Minibinder design against a bacteriocin immunity protein

The target is the bacteriocin immunity protein of Lactococcus sp. S-13.

Target sequence: MKEEFSMGIFSPSAANFNVGETALLEQLINLILNPETTKDERAALTTAKKALEQKTSVAKVVNDLLNELMLAAVGLKMSPEMKSFYSKLYNNRSALKALETGAAGSTLLFSLFG

Starting binder sequence: MRRRRLRRLLRALKRFFDDLFNPDAPPPDLDDFDPDLLVETSDEEIEEMAADLGDNAFLRWILDFKRALKRRRRRRRRQ

Predicted structure:
């Protein structure tokens, strides 16, 4: 019976993600739990978190998240935490796309959110 | 007038953009956001009218926002 090693699916997220991806996931969770985050913002963040957990590339997740956050937030007050998160991702979107989730991409993510 | 409405919209979006980088700024008042007005305006006209409002970072952000609005519109038409 060999199913017990597949049970690593329930291992901590850090075991399956590099330090940069882990930092991004923790930031997403903090924002989802923040009471100042709006319903539409929370929906966008939750979609991004699920996509990362399903191993969608960071570049695609960031691009989709930035598009959804732009649409959810315009005309409303962003919390200070959301503004910091949005501006860090937006200002680094091309670098994250170019570097993917390799070592350089992980380092950049960790420097932004770690 | 359409041109006056567009200028008001771009000014409001500039205030929203500036608020992203100034954590103590009061939030902008964007009472009547009309996404179709922005989507239906050419990139060239947006750049012309917004050039007095902001620098290249704002111009790039506005055009990215217009593109996001267009993608949402296409998504909704497919559903």
């Amino acid at each position: 019976m060999k199913e017990e090693f597949s049970m690593g699916i329930f291992s901590p997220s850090a075991a399956n993600f590099n330090v940069g991806e882990t930092a991004l996931l923790e930031q997403l969770i903090n924002l989802i739990l923040n009471p100042e985050t709006t319903k539409d913002e929370r929906a966008a963040l939750t979609t991004a978190k699920k996509a990362l957990e399903q191993k969608t590339s960071v570049a695609k997740v960031v691009n989709d998240l930035l598009n959804e956050l732009m649409l959810a937030a315009v005309g409303l007050k962003m919390s200070p935490e959301m503004k910091s998160f949005y501006s860090k991702l937006y200002n680094n979107r091309s670098a994250l796309k170019a570097l993917e989730t390799g070592a350089a991409g992980s380092t950049l993510l960790f420097s932004l959110f770690g | 007038m359409r041109r006056r409405r567009l200028r008001r919209l771009l000014r409001a979006l500039k205030r929203f953009f500036d608020d992203l980088f100034n954590p103590d700024a009061p939030p902008p008042d964007l009472d009547d956001f009309d996404p179709d007005l922005l989507v239906e305006t050419s990139d060239e006209e947006i750049e012309e009218m917004a050039a007095d409002l902001g620098d290249n970072a704002f111009l790039r952000w506005i055009l990215d926002f217009k593109r996001a609005l267009k993608r949402r519109r296409r998504r909704r038409r497919r559903q």

All structures and effects described here are computed predictions, and none is confirmed by experiment.

1. In a word, the prediction for binder edits p.Leu20Gln + p.Pro23Glu is worse, and by a wide margin against the starting design. Leu20, in helix 1, originally rests against target Met78 and Tyr86, while Pro23, in a loop, has no steady partner. The variant cannot be placed reliably on the target. Losing leucine's hydrophobic contact is the likelier cause, though the edits are not tested separately.

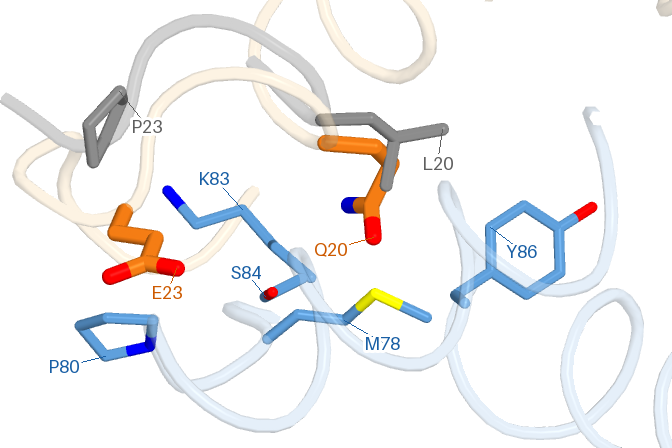
p.Leu20Gln + p.Pro23Glu overlaid on the earlier pose near target Met78, Lys83 and Tyr86, with old side chains gray, new ones orange and target residues blue. Each close-up shows one of several predicted models, with close polar atoms joined by dashes; the text counts only contacts that most of the models share.

2. Taken together, p.Pro23Leu + p.Phe65Trp appear neutral for predicted binding. Binder position 23 still has no lasting contact. In helix 4, Phe65 touches target Met70 and Val74, whereas the larger tryptophan keeps only Met70. Binder Leu20 also trades target Met78 for Lys83, and binder Leu30 loses target Val74. A bigger aromatic ring seems tolerated without benefit, and the starting design stays.

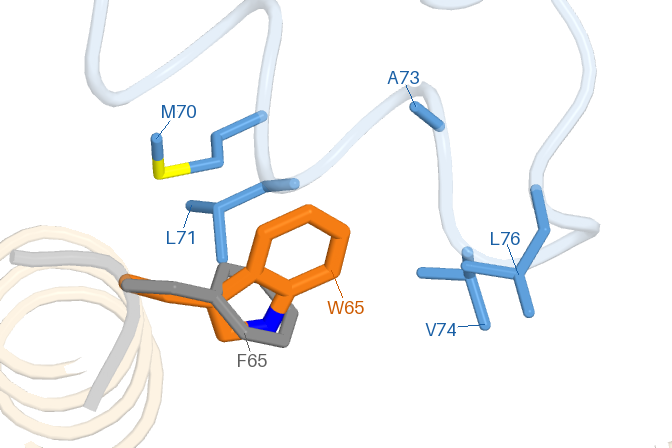
p.Phe65Trp beside target Met70, Leu71 and Val74.

3. The p.Leu20Glu + p.Arg71His variant is predicted to be a much weaker binder than the starting design. It has no dependable pose. Arg71, in helix 4, only grazes target Asn67 beforehand, so suspicion falls on placing a charge where Leu20 meets target Met78 and Tyr86. As in design 1, a polar replacement probably suits this surface poorly.

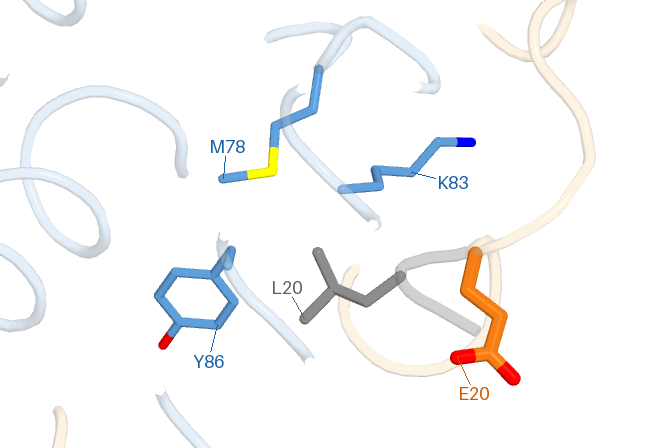
p.Leu20Glu overlaid on the earlier pose, with target Met78, Lys83 and Tyr86.

4. Modeling suggests that p.Asp19Pro + p.Phe33Leu greatly loosen binding. Before the edits, binder Asp19 forms a salt bridge with target Lys83, and loop residue Phe33 lies against target Val74. Afterward the binder's placement is uncertain. Proline may distort helix 1, and leucine may cover the valine less well than a ring does. Either could account for the loss.

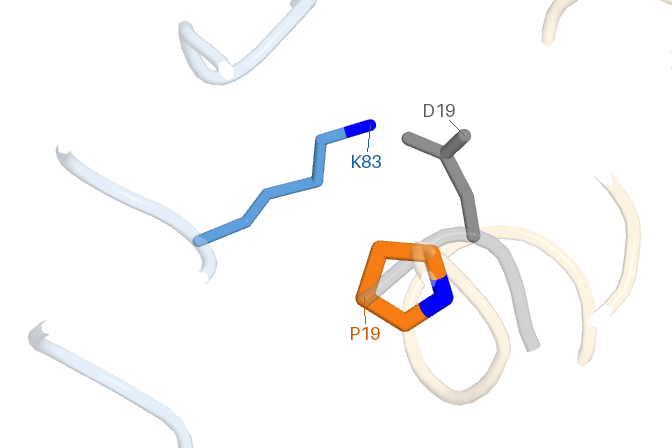
p.Asp19Pro overlaid on the earlier pose, with target Lys83.

5. The short verdict on p.Phe33Ser + p.Arg72Tyr is far worse predicted binding. No reliable complex emerges. Serine is small and polar, a poor substitute for the Phe33 ring against target Val74. In helix 4, tyrosine puts a rigid ring where the flexible Arg72 lies along target Leu71. The share of each edit is unknown.

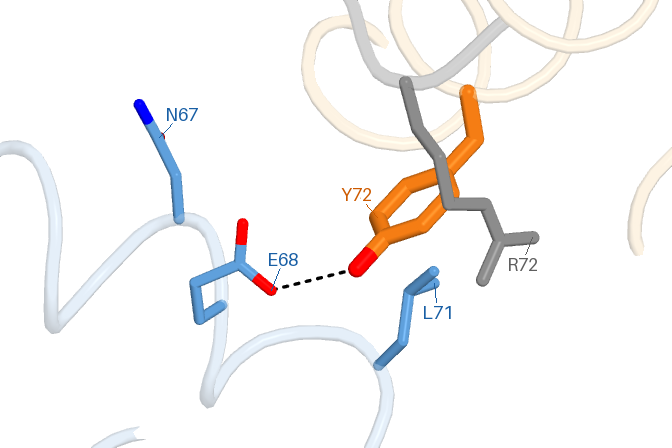
p.Arg72Tyr with target Asn67, Glu68 and Leu71.

6. As a pair, p.Phe33Met + p.Asp64Ile appear to strongly disfavor binding in the model. Binder Asp64, in helix 4, normally sits against target Tyr90, hydrogen-bonds to it and forms a salt bridge with target Arg93. Isoleucine can supply neither polar interaction, and the variant finds no trustworthy pose. The Phe33 ring is also missing, as in designs 4 and 5, so both positions may matter.

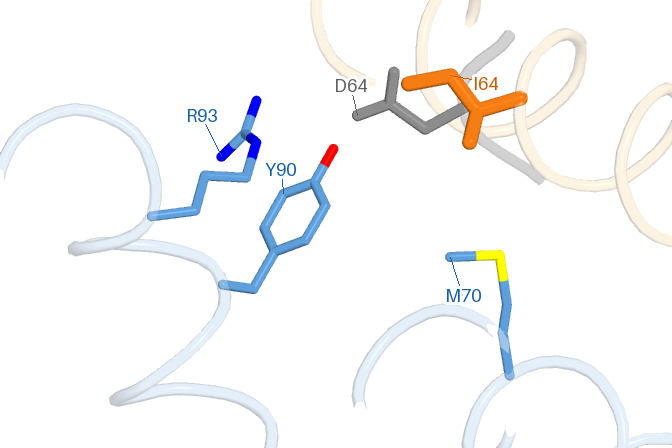
p.Asp64Ile with target Met70, Tyr90 and Arg93.

7. The p.Arg60Gln variant is a stronger predicted binder than the starting design. Arg60, in helix 4, holds a positive charge close to target Arg93. Neutral glutamine only brushes target Tyr90 and Arg93, so the gain probably comes from relieving repulsion. The edit is carried forward, and this becomes the best design so far.

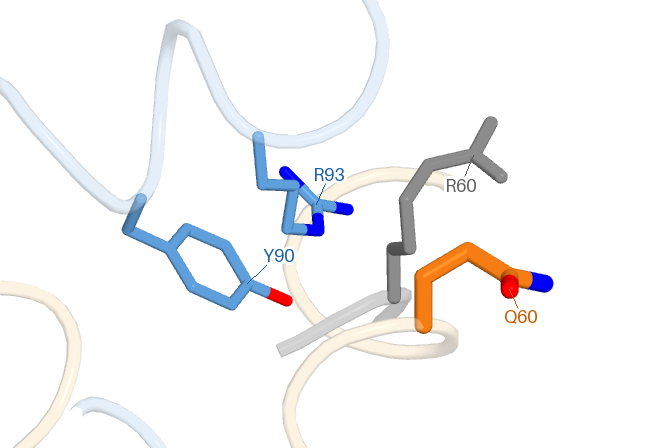
p.Arg60Gln near target Tyr90 and Arg93.

8. The modeled complex suggests that p.Ala68Asn loosens binding relative to the best design so far. Both side chains reach from helix 4 to target Asn67 and Leu71. With asparagine, however, binder Trp61 and Asp64 lose their hydrogen bonds to target Tyr90. A larger, polar group may fit poorly beside the leucine and shift the helix.

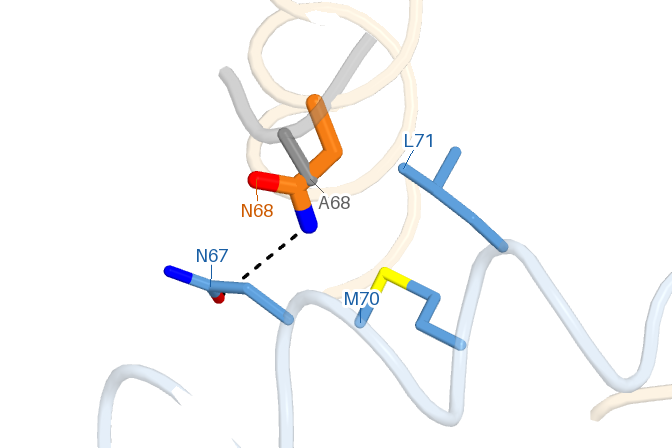
p.Ala68Asn with target Asn67, Met70 and Leu71.

9. Summed up in a word, the computed outcome of p.Asp19Glu + p.Ala25Gln is worse. Binder Asp19 makes a salt bridge and a backbone hydrogen bond with target Lys83, which Glu19 scarcely touches despite carrying the same charge. Loop position 25 has no steady contact in either form. The longer acid may spoil the local geometry, although an effect on the loop remains possible.

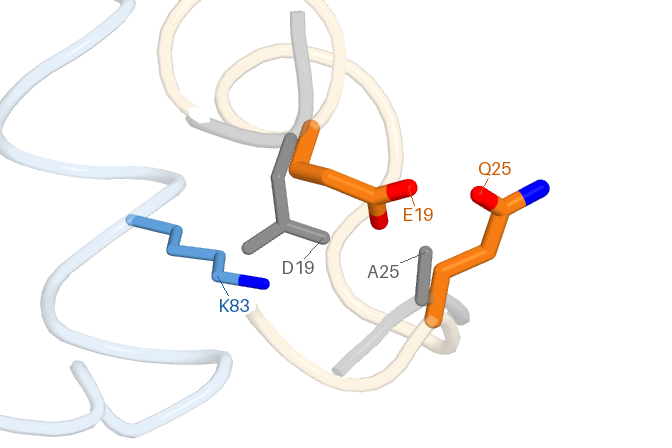
p.Asp19Glu + p.Ala25Gln with target Lys83.

10. Taken on its own, p.Phe16Ser appears binding-neutral in the prediction. Phe16, in helix 1, covers target Ala73 and Val74, while serine only skims Val74 and Leu76. Other binder residues may compensate, since Leu13 now reaches target Val74 and Leu20 reaches target Ala73. The edit is not kept.

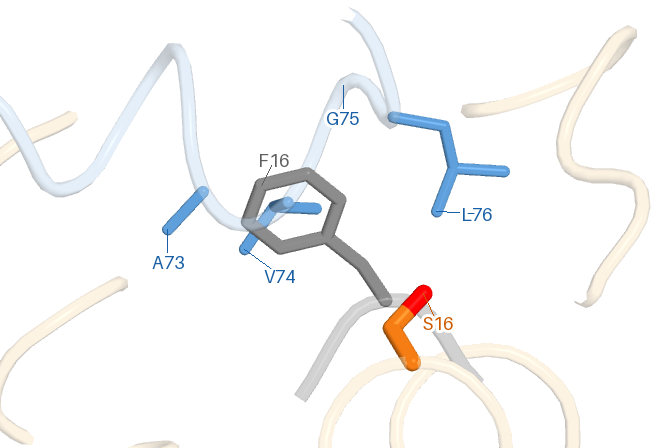
p.Phe16Ser beside target Ala73, Val74 and Leu76.

11. The p.Leu69Gln variant is expected to bind more weakly than the best design so far. Leu69, in helix 4, leans on target Leu71, and glutamine retains only a faint contact. Exchanging a leucine pairing for a polar amide plausibly costs hydrophobic burial, which a new contact between binder Leu20 and target Lys83 does not seem to repay.

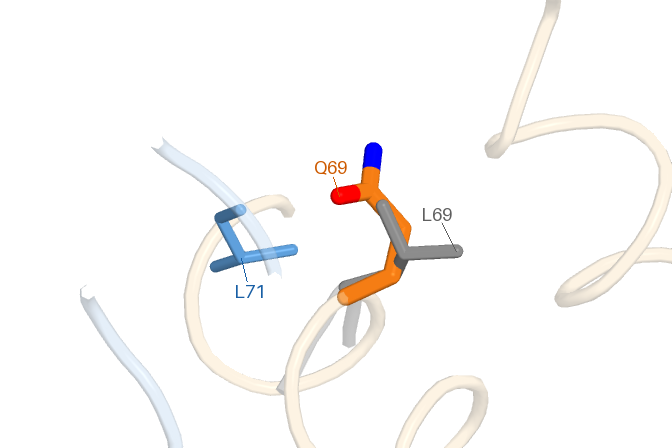
p.Leu69Gln beside target Leu71.

12. The modeled complex suggests that p.Phe65Tyr tightens binding. Tyrosine preserves the contacts with target Met70 and Val74, unlike tryptophan in design 2. Binder Phe16 also gains target Met78, and binder Trp61 gains target Val74. The interface may settle more snugly, but no hydrogen bond to the target explains the hydroxyl's benefit. The edit is kept alongside Gln60.

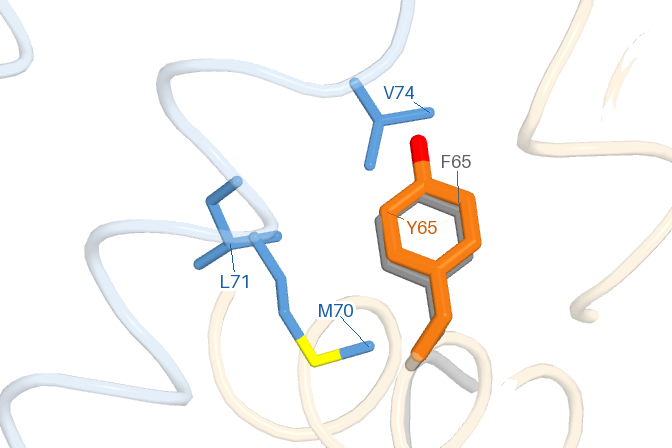
p.Phe65Tyr with target Met70, Leu71 and Val74.

13. In brief, p.Leu30Val + p.Ala68Lys are predicted to be far worse. Shortening loop residue Leu30 removes its contact with target Gly75. Lys68 keeps target Asn67 and Leu71, adds Met70 and hydrogen-bonds to Asn67. Meanwhile helix 1 gains contact with target Tyr90 but gives up contacts with Ala73 and Met78. The long lysine may push the binder into a poorer fit, though the loop edit could contribute.

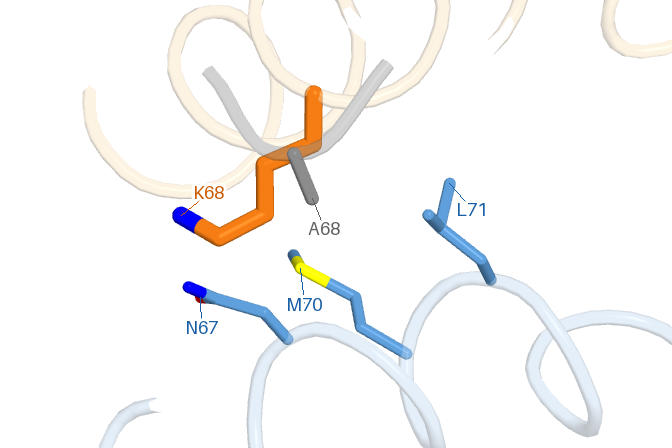
p.Ala68Lys with target Asn67, Met70 and Leu71.

14. Taken together, p.Asp19His + p.Trp61Phe appear to favor binding in the model. His19 gives up the salt bridge to target Lys83. In helix 4, Phe61 keeps target Met70 and Tyr90 but loses Val74 and the hydrogen bond to Tyr86. Binder Phe16, Pro28 and Leu30 now gather around target Leu76, and this hydrophobic cluster may outweigh the losses. Neither edit can be credited alone, and both are carried forward.

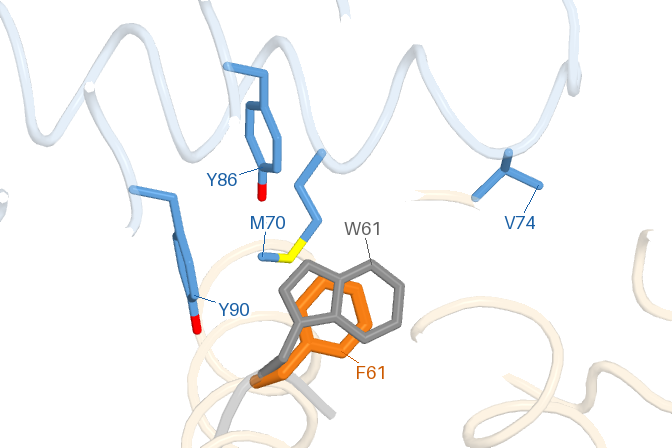
p.Trp61Phe among target Met70, Val74, Tyr86 and Tyr90.

15. The p.Asp24Gly + p.Ala68Val variant is a stronger predicted binder than the best design so far. Loop position 24 has no stable contact before or after. Val68 meets target Asn67 and Leu71 as alanine does, while binder Tyr65 and Leu69 lose touch with that leucine and binder Leu20 gains target Ala73. Compact, nonpolar valine may fill the site better, but glycine could also help by freeing the loop. Both edits are kept.

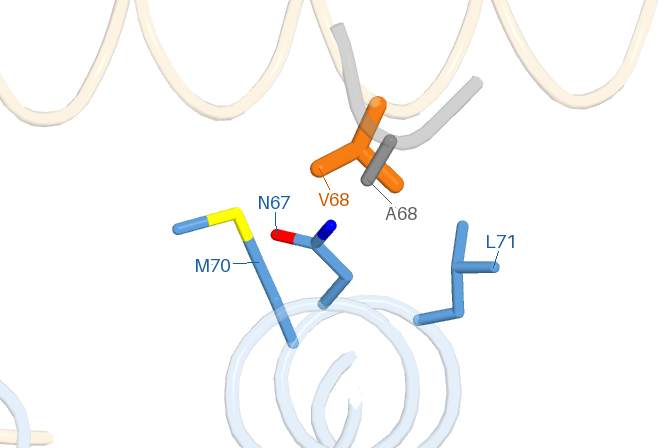
p.Ala68Val with target Asn67, Met70 and Leu71.

16. The modeled complex points to looser binding with p.Leu30Glu + p.Arg72Glu. Binder positions 30 and 72 keep their respective contacts with target Leu76 and Leu71. However, Glu30 sets a charge against a hydrophobic side chain, and Glu72 brings a negative charge near target Glu68. The cost of shedding water and the repulsion are both plausible causes.

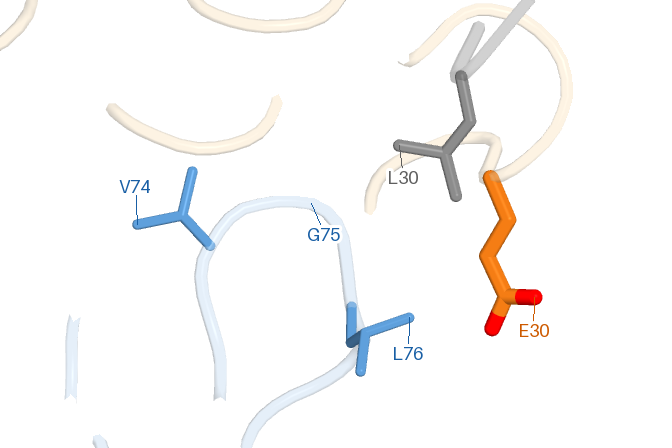
p.Leu30Glu beside target Val74, Gly75 and Leu76.

17. Put simply, the prediction for p.Phe61Met + p.Asp64Glu is much worse. Binder Met61 holds target Tyr90 but loses Met70. Glu64 only brushes target Met70, without aspartate's hydrogen bond to Tyr90 or salt bridge to Arg93. Side-chain length seems to matter here as well as charge, although losing the ring at 61 may add to the damage.

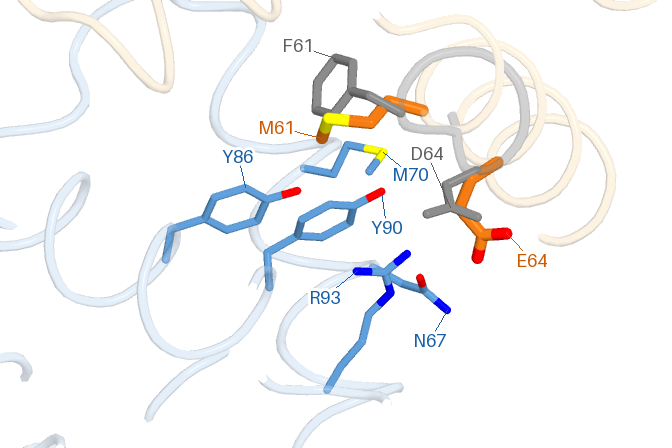
p.Phe61Met + p.Asp64Glu with target Met70, Tyr90 and Arg93.

18. In combination, p.Asp64Trp + p.Val68Ser appear to heavily disfavor predicted binding. The binder has no well-defined position on the target. Bulky tryptophan removes the carboxylate that engages target Tyr90 and Arg93, while serine offers target Leu71 less nonpolar surface than valine. Either change could unseat helix 4.

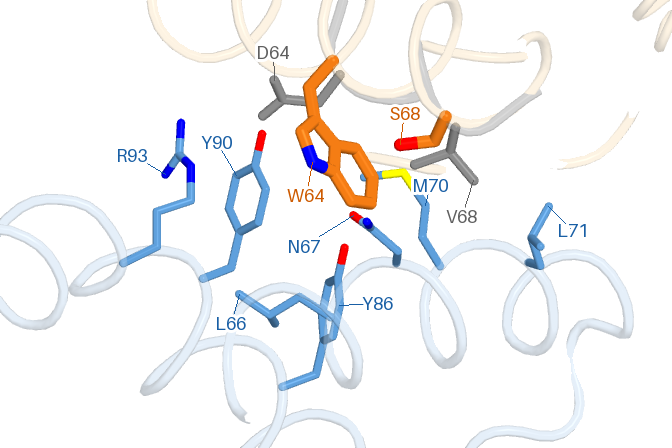
p.Asp64Trp + p.Val68Ser overlaid on the earlier pose, with target Asn67, Leu71, Tyr90 and Arg93.

19. The p.Phe16Ala + p.Asp32Gly variant is computed to be a weaker binder than the best design so far. Binder Phe16 spans target Ala73, Val74 and Leu76, whereas alanine hardly reaches Val74. Loop position 32 has no steady contact either way. Since serine at 16 is tolerated in design 10, the ring may matter more once it engages target Leu76, or glycine may unsettle the loop.

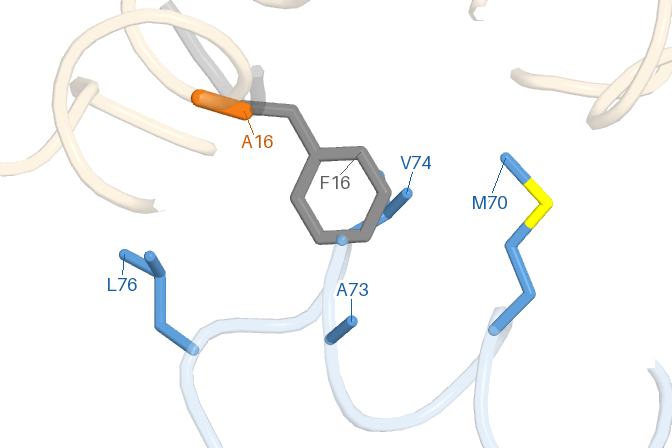
p.Phe16Ala with target Ala73, Val74 and Leu76.

The best design overall is design 15, which is predicted to bind far better than the start and has a confidently modeled interface. It carries p.Asp19His + p.Asp24Gly + p.Arg60Gln + p.Trp61Phe + p.Phe65Tyr + p.Ala68Val.

Final binder sequence: MRRRRLRRLLRALKRFFDHLFNPGAPPPDLDDFDPDLLVETSDEEIEEMAADLGDNAFLQFILDYKRVLKRRRRRRRRQ

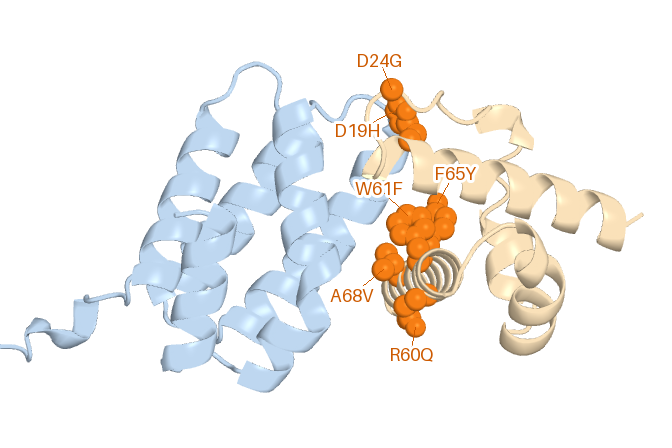
The whole final complex, with the target pale blue, the binder pale orange and side chains that differ from the start as orange spheres.

The predictions favor a binder that covers the hydrophobic surface of target Met70, Leu71, Ala73, Val74 and Leu76 and makes precise polar contacts beside it. On binder helix 4, this means phenylalanine at 61 and tyrosine at 65 over target Met70, with a compact nonpolar residue such as valine at 68. Aspartate at 64 engages target Tyr90 and Arg93, and position 60 does better with neutral glutamine than with arginine. Binder Arg72 lies along target Leu71, and binder Arg75, never edited, pairs with target Glu68.

In helix 1 and the loop, the predictions favor hydrophobic side chains at binder positions 20 and 30, a ring at 33 and, less certainly, a ring at 16. The unedited binder Phe21 meets target Tyr86, Ser87 and Tyr90, and binder Pro28 meets target Leu76. Binder His19 hydrogen-bonds to target Lys83 in the final complex, so a salt bridge there appears dispensable.

The predictions disfavor like charges near target Arg93 or Glu68, polar replacements at binder positions 20, 30, 68 and 69, proline or glutamate at 19, and every tested substitution of Phe33 or Asp64. Many of these preferences rest on paired edits, so they are less certain than the isolated results at positions 60, 65, 68 and 69.